Scientist: How does a small protein grip a site made mostly of loops and crowded with arginine and lysine? Our target is an archaeal protein containing a ferredoxin-like fold domain like that of large ribosomal subunit protein uL30.

Its sequence is: MICIIRIKGQVGINKDVKETLFRLRLRRKYSCITLETTKENMGMLKKVRSFVSYGEISKETYEELLKKRGKKVQGKLKPFFRLHPPRGGAETKVHYPKGILGENKEMDKLVGRML

The starting 69-residue minibinder is: GPSVEEMLKGLPKDAQELAEELIRHDVAEEYGVDEYDAAAIQRKIRENTGPVVRMADDVLAEMRRDGLI

Co-folded model of the target and the binder:
Amino acid sequence: MICIIRIKGQVGINKDVKETLFRLRLRRKYSCITLETTKENMGMLKKVRSFVSYGEISKETYEELLKKRGKKVQGKLKPFFRLHPPRGGAETKVHYPKGILGENKEMDKLVGRML
Amino acid sequence: GPSVEEMLKGLPKDAQELAEELIRHDVAEEYGVDEYDAAAIQRKIRENTGPVVRMADDVLAEMRRDGLI
């Protein structure tokens, strides 16, 4: 299960990237989604990877995410989560492992800092 | 064509609130205004009726695809 968090804000995003972020339901900074690792999903992720943090998360992390941030509309889970800025601060312009941008091999930890 | 308000009329209350939230976010991002500044949001909606109606239509289509409406 891939978790994706929008890191970069509203300014300076070209139209194709913006449209892909909207299709992924990542309309706001620190919005978060989860995706299955399909070919189609990985293709969309490649288009936006410079604007997000992403990586595998455990079932335990996903359950915590649902518990703390999940909201329902018409009996169905909203297609996105709204997270807090990461506690302890983060380098948002630098790629993992120094910062949080791009592929993150410790995504469970990042999600936990943003609940 | 219909206004954004008319497009949302008849939706269940929680679905209408989600649609309004998503449209407000899209207006705020597109026109560089604070999503919580209601006067600025309404001004941009009035000034950009056509584009905002298209934003609303896209939001509703996404919500239908997600099974929320």

Colleague: Every structure and binding effect here is computed, not measured. Each step mutates the binder and is compared with the reference, the best design so far.

Scientist: Would arginine in place of His25, in helix 2, bind better or worse?

Colleague: Worse, by prediction. Histidine rests against the target's Arg28, whereas the variant has no reliable placement. Repulsion between the arginines is a plausible cause.

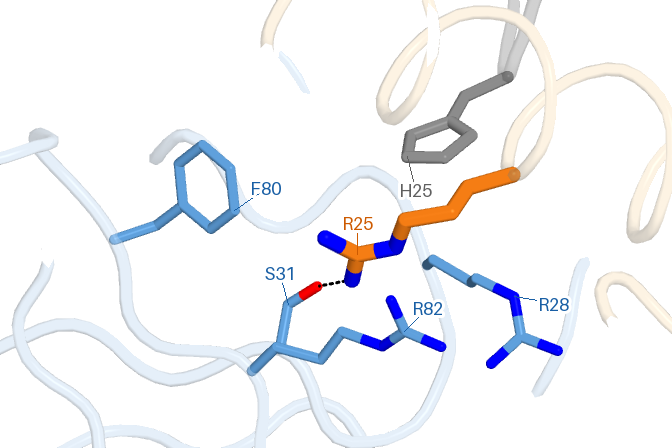
Arginine (orange) in place of His25 (gray), with target Arg28, Ser31, Phe80 and Arg82 (blue). Dashes in these pictures mark polar contacts in a single prediction; the text counts only contacts that most of the models share.

Scientist: Evaluate phenylalanine in place of His25.

Colleague: Predicted affinity increases, making this the reference. The ring keeps the contact with target Arg28 and adds Lys29. A nonpolar group may suit their long hydrocarbon stems.

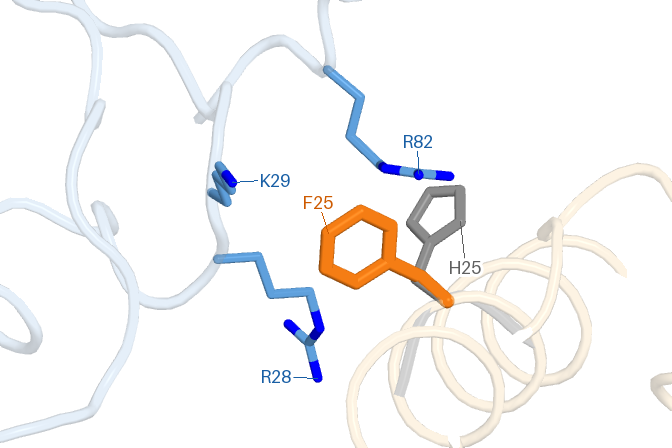
Phenylalanine in place of His25, old binder overlaid on the new pose, with target Arg28, Lys29 and Arg82.

Scientist: True or false: asparagine in place of Asp14 in helix 2, plus methionine in place of Asp66 in helix 4, would cost binding.

Colleague: True, the predicted loss is large. Asp14 hydrogen-bonds to target Gln74, and Asp66 forms a salt bridge with target Arg25. The variant cannot be placed confidently, and either mutation could be responsible.

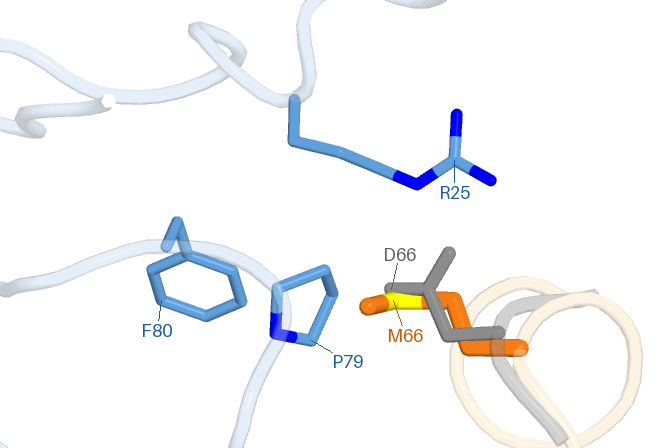
Methionine in place of Asp66, overlaid on the earlier pose, with target Arg25, Pro79 and Phe80.

Scientist: Rate methionine in place of Phe25 for affinity.

Colleague: Positive, the predictions suggest, so it becomes the reference. Methionine lies against target Arg28 and trades Lys29 for Arg82, although the binder's Glu21 stops packing against Arg82. A flexible chain may fit between the arginines better than a ring.

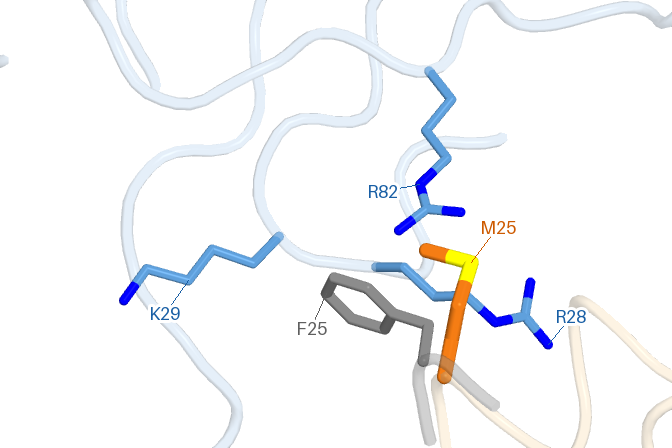
Methionine in place of Phe25, with target Arg28, Lys29 and Arg82.

Scientist: Would alanine in place of loop residue Pro12, with glutamine in place of Met25, bind better or worse?

Colleague: Far worse, as modelled, with no dependable pose. Pro12 touches target Gln74 and may stiffen its own loop, while glutamine makes position 25 polar. Their effects cannot be separated.

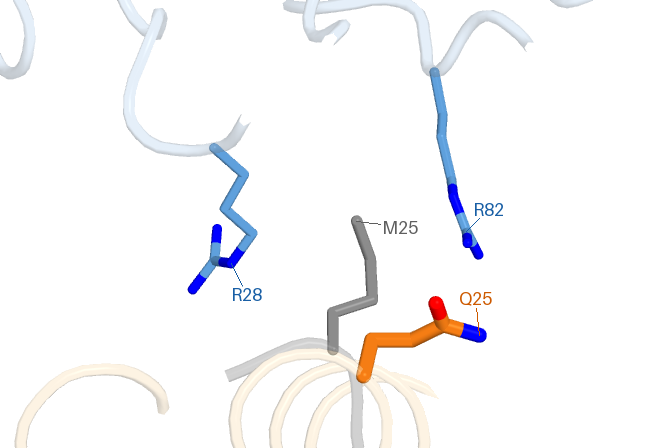
Glutamine in place of Met25, overlaid on the earlier pose, with target Arg28 and Arg82.

Scientist: Evaluate phenylalanine in place of Leu22, in helix 2.

Colleague: Computed affinity decreases. The side chain moves from target Arg28 to Arg27 and Phe80, and the binder's Leu68 loses touch with target Val73. The extra bulk may shift the binder.

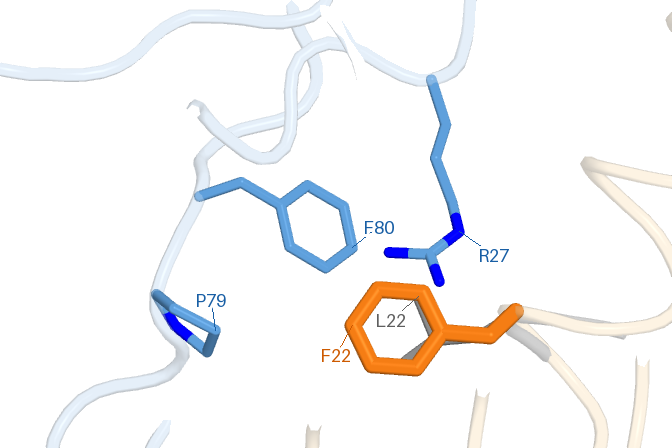
Phenylalanine in place of Leu22, old binder overlaid on the new pose, with target Arg27, Pro79 and Phe80.

Scientist: True or false: phenylalanine in place of Leu68, in the terminal loop, would cost binding.

Colleague: True, binding is predicted to weaken. The ring keeps leucine's contacts with target Val73 and Lys76 and adds Leu77 and Pro79, so the contacts don't explain the loss.

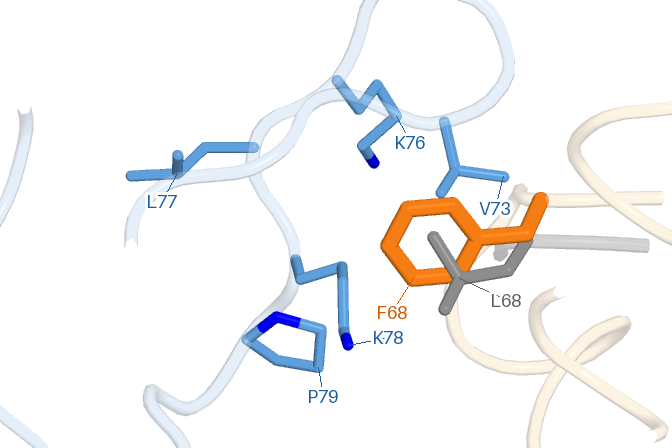
Phenylalanine in place of Leu68, with target Val73, Lys76, Leu77 and Pro79.

Scientist: Rate proline in place of Asp66.

Colleague: Strongly negative, by prediction. The salt bridge to target Arg25 and contact with Pro79 give way to a backbone hydrogen bond with Lys76. Losing the charge probably matters, and proline may also distort helix 4.

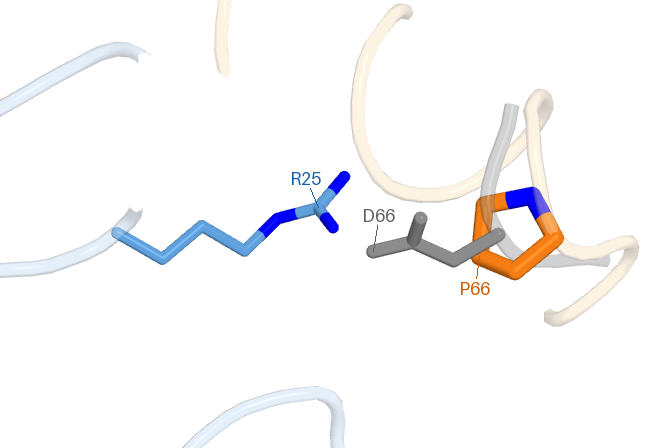
Proline in place of Asp66, old binder overlaid on the new pose, with target Arg25.

Scientist: Would tryptophan in place of Glu62, in helix 4, bind better or worse?

Colleague: It is expected to bind far worse. Glutamate pairs with target Arg27 and Arg28, while tryptophan leans on Arg25, Pro79 and Phe80. That packing apparently cannot replace the salt bridges.

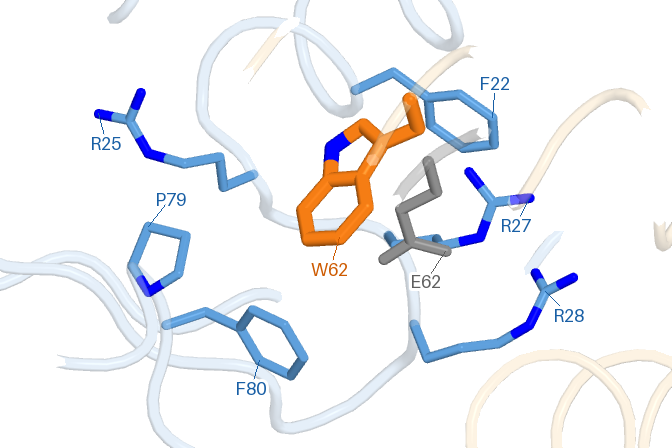
Tryptophan in place of Glu62, with target Arg25, Arg27, Arg28, Pro79 and Phe80.

Scientist: Evaluate aspartate in place of Leu18 in helix 2, together with proline in place of Ala38 in helix 3.

Colleague: Predicted affinity increases greatly, and both mutations enter the reference. Aspartate keeps leucine's contacts with target Val73 and Lys78 while adding salt bridges to Lys71 and Lys78. Position 38 makes no lasting target contact before or after. Charge pairing is a plausible explanation, but neither mutation is tested alone.

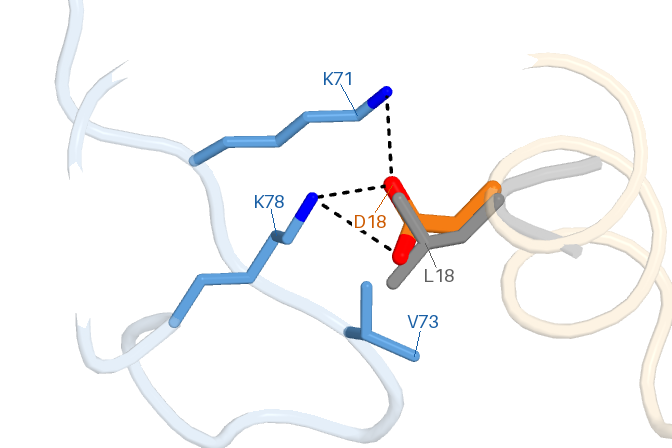
Aspartate in place of Leu18, with target Lys71, Val73 and Lys78.

Scientist: True or false: tryptophan in place of Glu21, in helix 2, would cost binding.

Colleague: True, much of the predicted binding is lost. Glutamate bridges target Lys71 and Arg82, and the variant finds no convincing placement. A bulky neutral ring presumably serves those charges poorly.

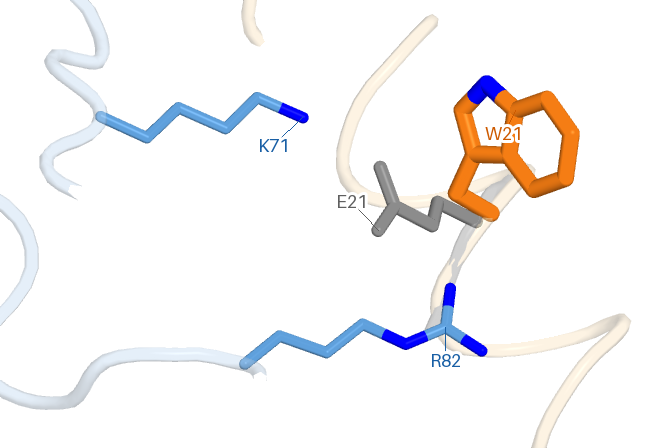
Tryptophan in place of Glu21, overlaid on the earlier pose, with target Lys71 and Arg82.

Scientist: Rate isoleucine in place of Asp14 with asparagine in place of Asp26, both in helix 2.

Colleague: Strongly negative, as computed, leaving the pose uncertain. Isoleucine's side chain cannot reproduce the hydrogen bonds to target Gln74, and asparagine lacks the charge that pairs with target Arg28. Either or both could matter.

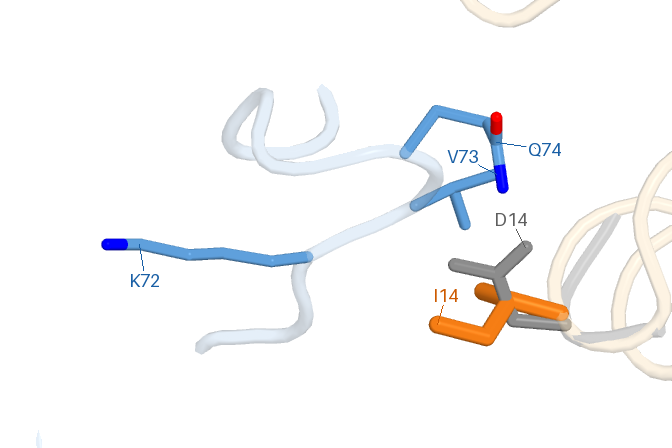
Isoleucine in place of Asp14, overlaid on the earlier pose, with target Lys72, Val73 and Gln74.

Scientist: Would tyrosine in place of Asp26, with aspartate in place of loop residue Tyr36, bind better or worse?

Colleague: Far worse, by prediction, with no trustworthy pose. Asp26 pairs with target Arg28, whereas Tyr36 only grazes target Arg82. Net charge is unchanged, suggesting that an acid's location matters, though neither mutation is isolated.

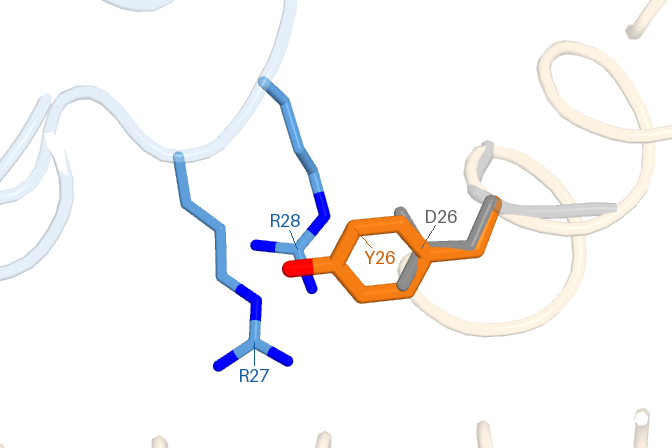
Tyrosine in place of Asp26, overlaid on the earlier pose, with target Arg27 and Arg28.

Scientist: Evaluate phenylalanine in place of Glu35, in that loop.

Colleague: Modelled affinity decreases. The salt bridge to target Arg82 disappears, and the binder sits differently, with the ring against target His84 and Pro85. The acid may help set its orientation.

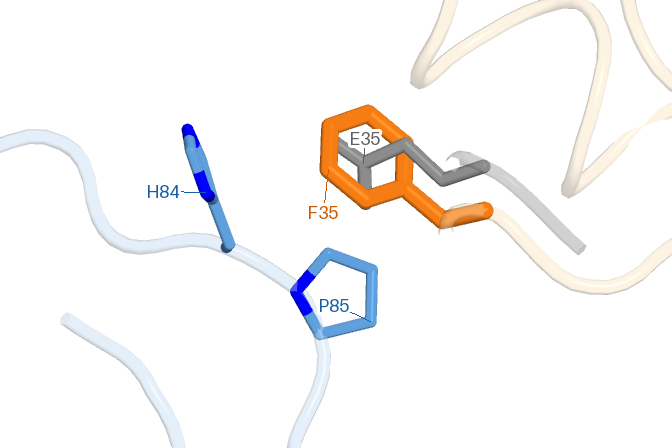
Phenylalanine in place of Glu35, old binder overlaid on the new pose, with target His84 and Pro85.

Scientist: True or false: glutamine in place of Asp66 would cost binding.

Colleague: True, the computed loss is large, and no clear pose emerges. Glutamine is polar but cannot form aspartate's salt bridge with target Arg25. The methionine and proline variants also lack that charge, which points to its importance.

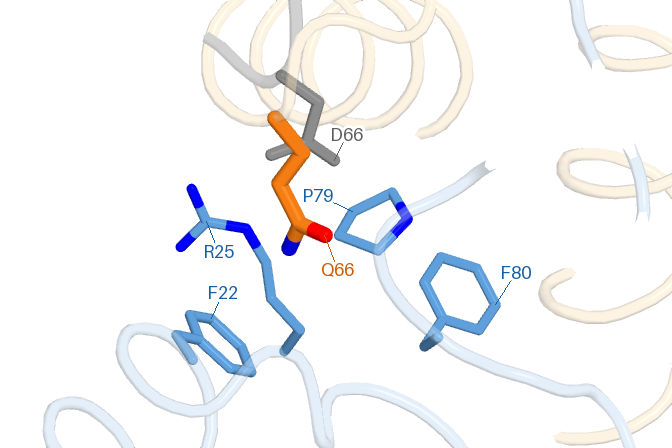
Glutamine in place of Asp66, overlaid on the earlier pose, with target Phe22, Arg25, Pro79 and Phe80.

Scientist: Rate glutamine in place of Val59, in helix 4.

Colleague: Strongly negative, the predictions say. Valine just brushes target Arg28, while glutamine meets Arg27. Arg28 gains a salt bridge with the binder's Glu29 but loses its bridge to Glu62 and its packing with Leu22. That rearrangement may explain the cost.

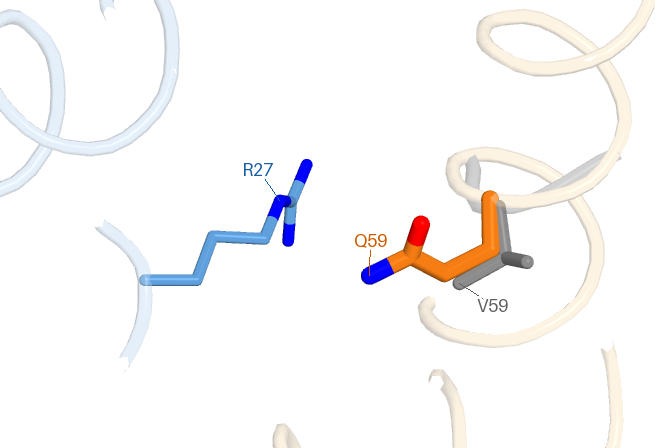
Glutamine in place of Val59, old binder overlaid on the new pose, with target Arg27.

Scientist: Which design comes out best overall?

Colleague: The one carrying Asp18, Met25 and Pro38. It is predicted to bind far better than the start, with a confidently modelled interface.

Its sequence is: GPSVEEMLKGLPKDAQEDAEELIRMDVAEEYGVDEYDPAAIQRKIRENTGPVVRMADDVLAEMRRDGLI

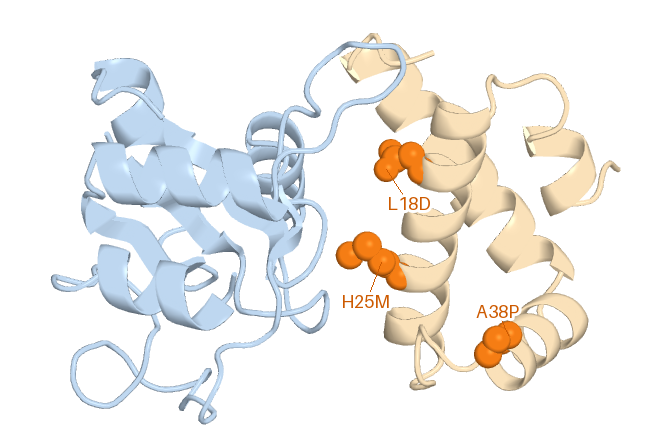
The final complex, target pale blue and binder pale orange, with side chains that differ from the start as orange spheres.

Scientist: What does this target want from a binder?

Colleague: The predictions favor well-placed acids. The binder's Asp18 meets target Lys71 and Lys78, and likewise Glu21 meets Lys71 and Arg82, Asp26 meets Arg28, Glu35 meets Arg82, Glu62 meets Arg27 and Arg28, and Asp66 meets Arg25. Asp14 adds hydrogen bonds to target Gln74. Single mutations support positions 21, 35, 62 and 66, while the case for 14, 18 and 26 rests on paired changes.

Among these charges, the predictions favor a flexible nonpolar methionine at binder position 25, leucines at 22 and 68, and valine at 59. They argue against arginine at 25, against neutralizing the interface acids, and against swapping those acids or leucines for aromatic rings, even when a ring touches more of the target.